User: How does a small protein grip a surface where greasy strand residues lie among acidic and polar side chains? My target is a JAB domain-containing protein from Candidatus Woesearchaeota, and the binder is a 70-residue minibinder.

Target: MGKIKRSFTKASISEPAFVALVSAALEAYDKETLGAIMGTVYKKKILIKHAVAYQCAIRKLEEVSIWPAKEKKIRDAINALTGYKILGDFHSHPDWTCVLSKHDKADMIENGTRISVLISVGQADGNKIPWGYDKDEKFLYGTLRGDFLLNIRVYARELNSKRIYKVPIDCPFVTSMNKKALY

Starting binder: MKLDELFKDSEAMKIGFVNVDGETILIMAFKESKSVRAITSDGKEFKLKYENKTFEEYAREAVELNARLN

This is the structural model for those sequences.
């Protein structure tokens, strides 16, 4: 078998999507959060336009049975209004690790998920690092007011493939955050 | 603590802040890819060789590299 076919070569995260992802991860801080990412794909570029966190109440463990039907109604409405589709999911790691676990990888494959966003959140303890990208490890990083260290990665896979690959990230809001010293 | 000991418990990524002479340096180490990154407080990123070093050793290396740019 030759080279792995890649349907996605870049991901762009809009300001609204970025805010939603970060807000969800910070709200759940000590716990994982889960949600959907929405947008479109254009010429192998994933355009992440929105993200919606799923509500997970401990006392409502069976909300999953109701959620699929409600999720479908919401998905159809968003698609009708915007043309956006559910691209995949996102979840957070509360301990700085922006790497999919074996369990996360297995879930992505088992559920047929093509695109997944991973956000890690840790304490910055007053330390400040401007927002930036790592081209080789393919993640976005930065602190938020010296309170939190954030790392974001986009993972993708091809249909019928167990191989998960990292997608380079762009987030135009990064320039504004650095300019305003929002770190 | 050196990288070999840090990754003894099979974690795929380790991150920490190190202060070197009043400058904050962010160190990120990746076990799977065998890579280390140091990010200085002025936003410069340095790719460092994966070796059995402490985060303090890596941070001092990054400060020296950054100084040579200026």
């Amino acid at each position: 078998m030759g080279k792995i076919k890649r349907s996605f070569t870049k991901a762009s995260i809009s300001e609204p999507a970025f805010v939603a992802l970060v807000s969800a991860a910070l709200e759940a801080y000590d716990k994982e959060t889960l949600g959907a990412i929405m947008g479109t794909v254009y010429k192998k570029k994933i355009l992440i336009k929105h993200a919606v966190a799923y509500q997970c109440a401990i006392r409502k463990l069976e909300e999953v049975s109701i959620w699929p039907a409600k999720e479908k109604k919401i998905r159809d409405a968003i698609n009708a209004l915007t043309g956006y589709k559910i691209l995949g999911d996102f979840h957070s790691h509360p301990d700085w690790t922006c790497v999919l676990s074996k369990h996360d990888k297995a879930d992505m494959i088992e559920n047929g998920t093509r695109i997944s966003v991973l956000i890690s959140v840790g304490q910055a303890d007053g330390n400040k690092i401007p927002w930036g990208y790592d081209k080789d490890e393919k993640f976005l990083y930065g602190t938020l007011r010296g309170d939190f260290l954030l790392n974001i990665r986009v993972y993708a896979r091809e249909l019928n493939s167990k191989r998960i690959y990292k997608v380079p990230i762009d987030c135009p809001f990064v320039t504004s955050m650095n300019k305003k010293a929002l770190y | 603590m050196k990288l070999d000991e840090l990754f003894k418990d099979s974690e795929a990524m380790k991150i920490g802040f190190v202060n070197v002479d009043g400058e904050t340096i962010l160190i990120m180490a990746f076990k799977e890819s065998k890579s280390v990154r140091a990010i200085t407080s002025d936003g410069k990123e340095f790719k460092l060789k994966y070796e059995n070093k402490t985060f303090e050793e890596y941070a001092r290396e990054a400060v020296e590299l950054n100084a040579r740019l200026n």

Model: It has to cover nonpolar surface while accommodating polar groups that lose contact with water. Every structure and binding effect here is computed rather than measured. Each design is compared with the parent, the best design so far.

User: Binder E45, on strand 4, lies against target D134. Would E45L make a stronger or weaker binder?

Model: Stronger, by prediction. L45 packs against target D134 and Y141, although binder R37 loses its salt bridge to target D136. Removing a negative charge beside an aspartate probably explains the gain. E45L is carried forward.

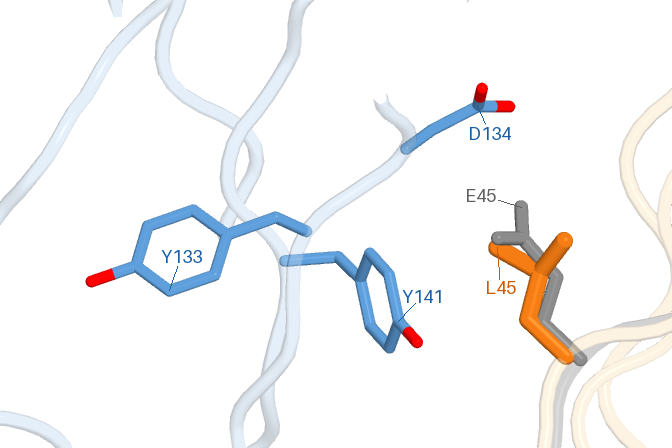
E45L with target Y133, D134 and Y141, showing the old side chain in gray, the new in orange and target residues in blue. Only one of the repeated predictions is pictured each time, with dashes for its possible hydrogen bonds; some don't hold up in repeat predictions, and the text doesn't count them.

User: On strand 2, binder M28 touches target F139 and Y141. How does M28Q compare with the parent?

Model: It is predicted to bind comparably. Q28 keeps target F139, loses Y141 and hydrogen bonds to N151, so the new bond may just offset the lost packing. The parent stays.

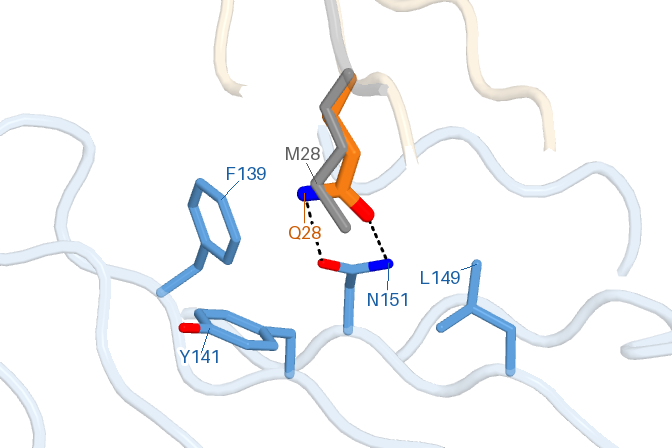
M28Q with target F139, Y141, L149 and N151.

User: Is binding impaired if that same methionine is replaced through M28Y?

Model: Not at all; predicted binding is enhanced. Y28 rests against target F139 and N151 and hydrogen bonds to the latter. Binder F17 also gains contact with target T143, and binder T24 with target I129. Tyrosine plausibly succeeds by offering a broad ring and a polar tip together. M28Y joins E45L in the parent.

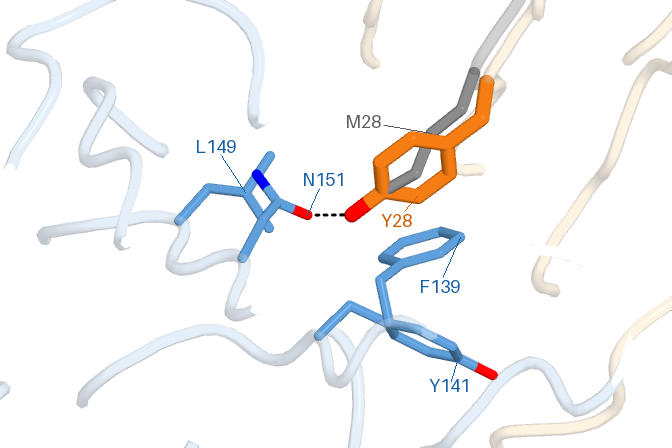
M28Y beside target F139, Y141, L149 and N151.

User: Binder S35, on strand 3, hydrogen bonds to target E137. What is expected from S35Y?

Model: Probably diminished binding, so serine stays. Y35 finds no lasting contact, and binder S33 also loses its bond to target E137. A new salt bridge from binder R37 to that glutamate apparently cannot compensate. The ring is likely too long to place its hydroxyl where serine does.

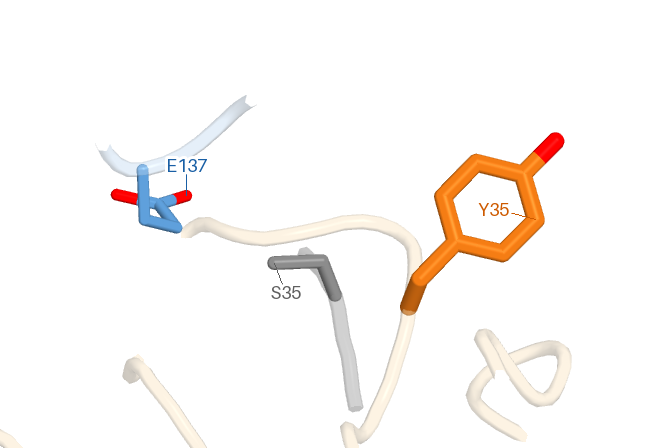
S35Y with target E137.

User: Binder loop residue D42 only grazes target P130. What happens to affinity with D42E?

Model: Computed affinity holds steady, and the parent is unchanged. E42 is just as marginal, so the extra length seems to reach nothing useful. The added contacts of binder F17 and T24 disappear without evident cost.

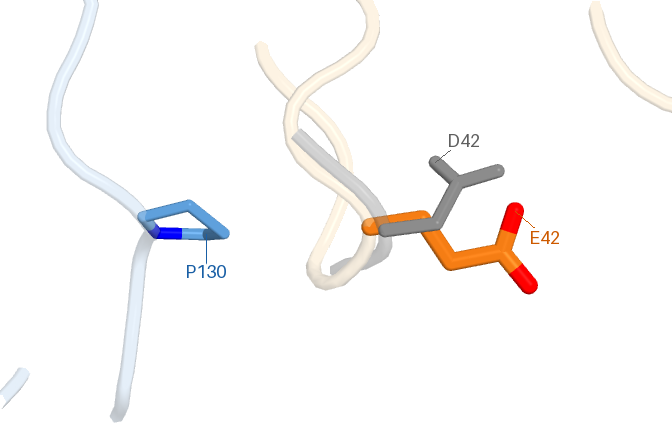
D42E near target P130.

User: Binder Y28 engages target F139 and N151. Would you call Y28L stronger or weaker?

Model: Weaker, as modelled, so tyrosine remains. L28 keeps target F139 but loses both packing and the hydrogen bond with N151. Binder F17 and T24 lose their added contacts too, but D42E tolerates that, which points to the missing ring and hydroxyl as the cause.

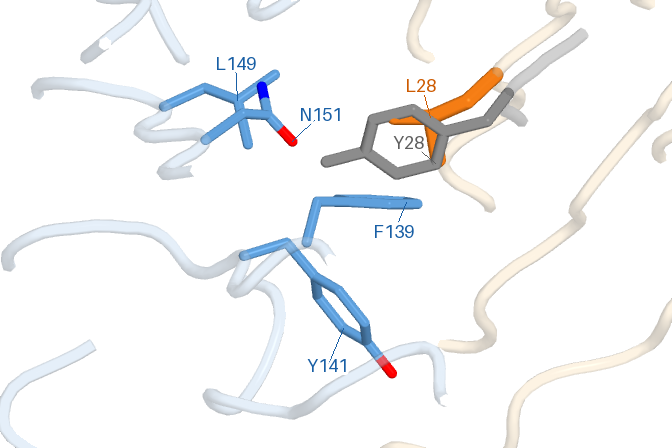
Y28L with target F139, Y141, L149 and N151.

User: Binder L65, on helix 2, has no stable contact with the target. How does the design compare after L65E?

Model: Predicted binding is comparable, and the mutation is not kept. E65 makes no lasting contact either, presumably leaving its charge too distant to matter.

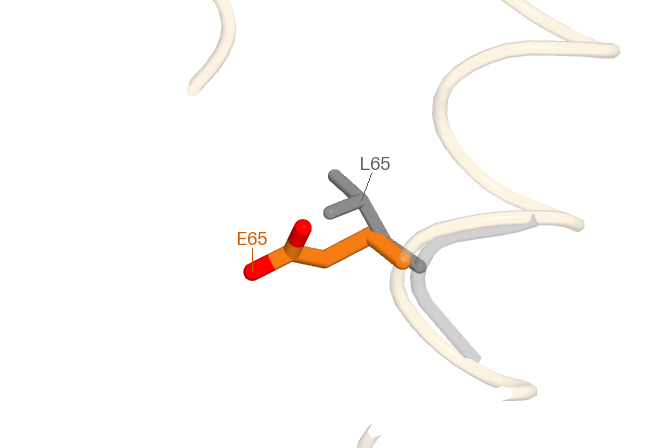
L65E, with no target residue close enough to draw.

User: Binder L26, on strand 2, sits against target I129 and L149. Does L26D impair binding?

Model: Yes, severely, in the prediction. D26 still touches target I129 but loses L149, and contacts shift around binder F17 and T24. A carboxylate between nonpolar side chains likely sheds water with no partner to repay the cost. Leucine stays.

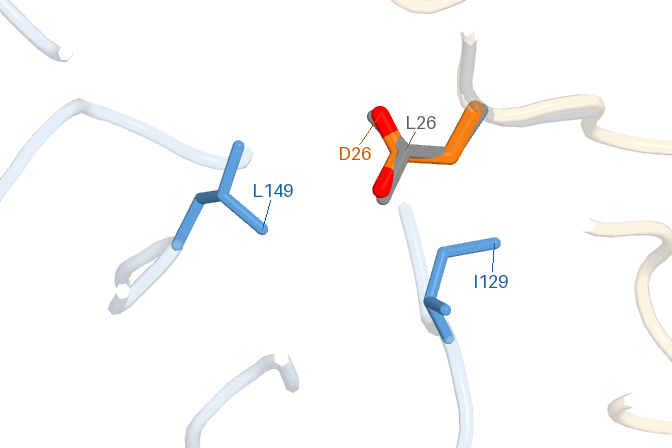
L26D with target I129 and L149.

User: In the parent, binder I15 on strand 1 lightly brushes target L149 and N151. What should I expect from I15Y?

Model: Probably unchanged binding. Y15 packs against target L149 and hydrogen bonds to the backbone of Q123, and binder F17 and Y28 gain contacts, while binder M13 loses target V99. The contacts do not clearly explain why no benefit follows. The parent stands.

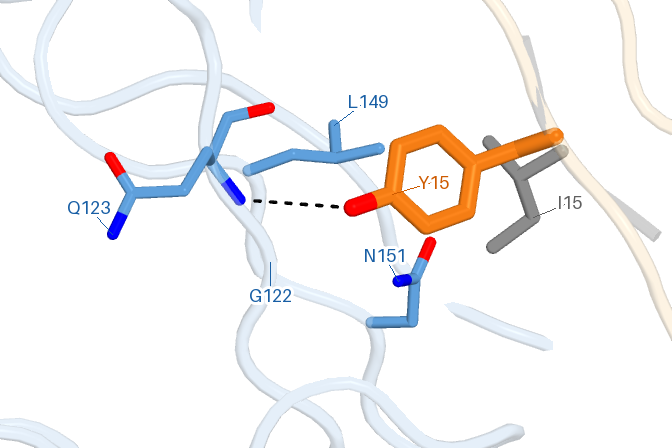
I15Y with target G122, Q123, L149 and N151.

User: Its neighbor, binder K14, holds no steady contact with the target. What does K14Y do to affinity?

Model: Modelled affinity stays level, and lysine is retained. Y14 finds no partner either, perhaps because adjacent strand residues point in opposite directions.

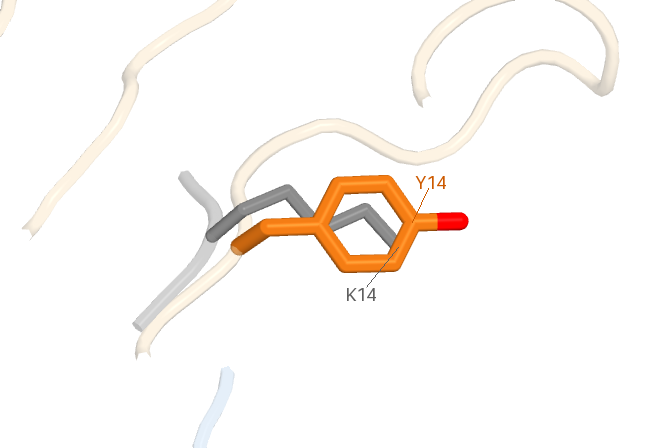
K14Y, with no target residue within drawing range.

User: Back at binder D42, on the fringe of target P130, would D42N be stronger or weaker?

Model: Neither; the prediction is comparable, so the parent stays. N42 still only skims the proline. Taken with D42E, this suggests that neither charge nor a little extra length matters here.

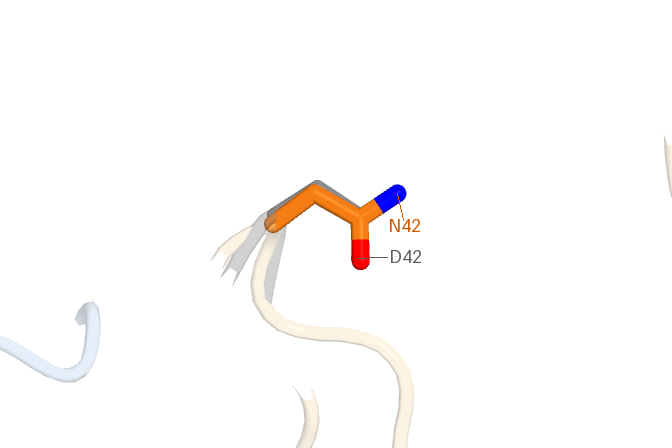
D42N, with no target residue near enough to show.

User: Binder A12, in a loop, touches target V99. How does A12L compare with the parent?

Model: It is expected to bind about as well, and is not adopted. L12 meets the same valine and gains no other partner, so the extra bulk seems to add little.

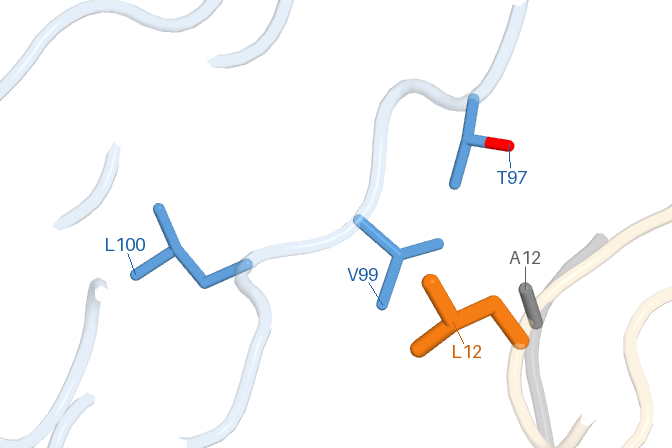
A12L with target T97, V99 and L100.

User: Binder L45 lies against target D134 and Y141. Is binding impaired by L45Q?

Model: No, predicted binding is preserved. Q45 hydrogen bonds to target Y141 and the backbone of Y133, and binder R37 regains its salt bridge to target D136. Two different neutral residues serve similarly, supporting the idea that glutamate's charge is the liability. The parent keeps leucine.

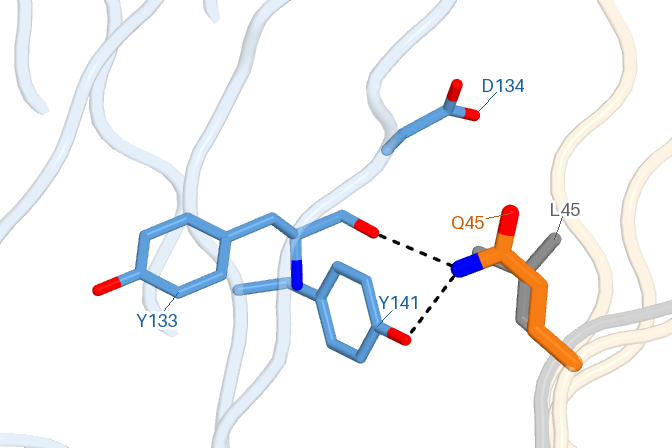
L45Q with target Y133, D134 and Y141.

User: Binder F17, on strand 1, contacts target A124, N127, T143 and L149. What is the expected outcome of F17Q?

Model: Probably greatly diminished binding, so phenylalanine stays. Q17 touches target W96 and hydrogen bonds to N127 and the backbone of Q123, but the ring's packing is gone, and binder T24 loses target I129. Polar bonds apparently cannot replace that broad nonpolar contact.

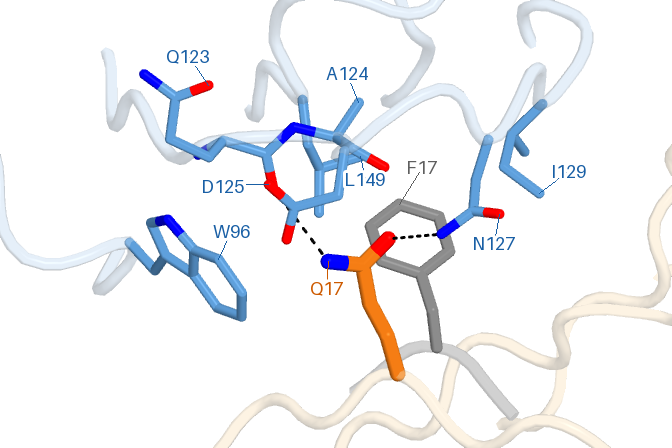
F17Q with target W96, Q123, A124, N127 and L149 among the residues drawn.

User: Returning to binder I15 and its faint contact with target L149 and N151, what happens to affinity with I15L?

Model: It holds steady in the prediction, leaving the parent in place. L15 settles against target W96 and L149. With isoleucine, tyrosine and leucine all comparable, this position looks permissive.

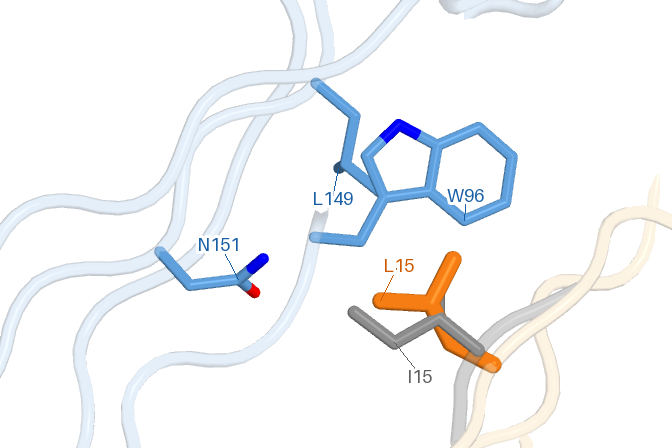
I15L with target W96, L149 and N151.

User: Binder M13, on strand 1, lies along target T97, C98 and V99. Would M13E give a stronger or weaker binder?

Model: Neither, as computed, and methionine is retained. E13 keeps only V99 of those three but forms a salt bridge with target R153, which plausibly balances the lost packing.

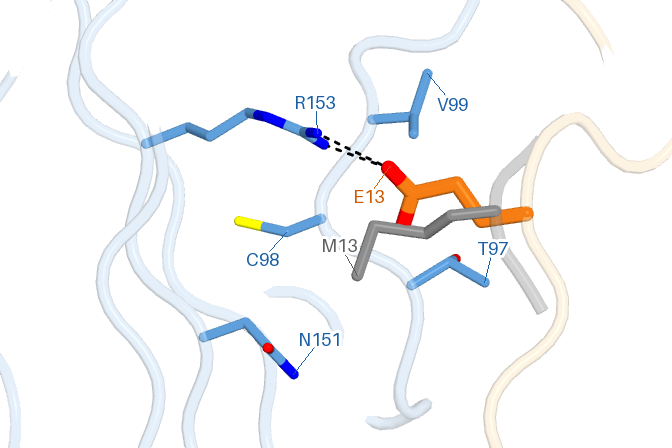
M13E with target T97, C98, V99, N151 and R153.

User: Which design is best overall?

Model: The one carrying E45L and M28Y. It is predicted to bind far better than the start, and its interface is modelled with confidence.

Final binder: MKLDELFKDSEAMKIGFVNVDGETILIYAFKESKSVRAITSDGKLFKLKYENKTFEEYAREAVELNARLN

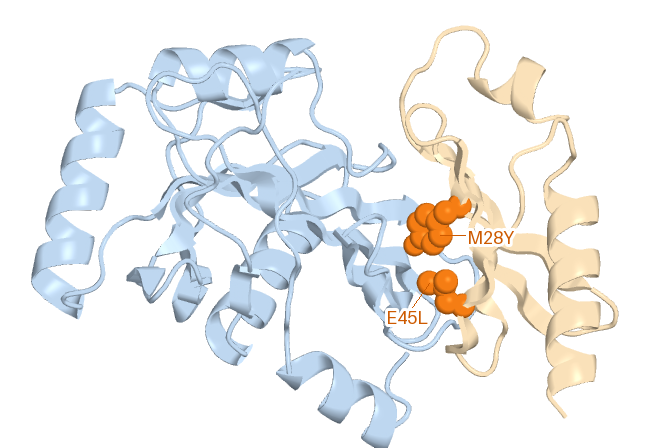
The final complex, with the target in pale blue, the binder in pale orange and the E45L and M28Y side chains as orange spheres.

User: What does this target want from a binder?

Model: The predictions favor a sheet with a nonpolar center: an aromatic ring at binder position 17 against target A124, T143 and L149, and a leucine at binder position 26 over target I129 and L149. At binder position 28 they favor tyrosine, which both packs against target F139 and hydrogen bonds to N151.

Along the acidic edge, they favor a neutral residue at binder position 45, beside target D134, and a small hydrogen bond donor at position 35 for target E137. Binder S33, R37 and K47 also pair with this edge, though no mutation tests them. Binder positions 12 to 15, 42 and 65 tolerate the substitutions tried.

The changes to avoid, by prediction, are above all a charge at binder position 26 or a polar replacement for the ring at 17, followed by bulk at 35, an acid at 45 and loss of the tyrosine at 28.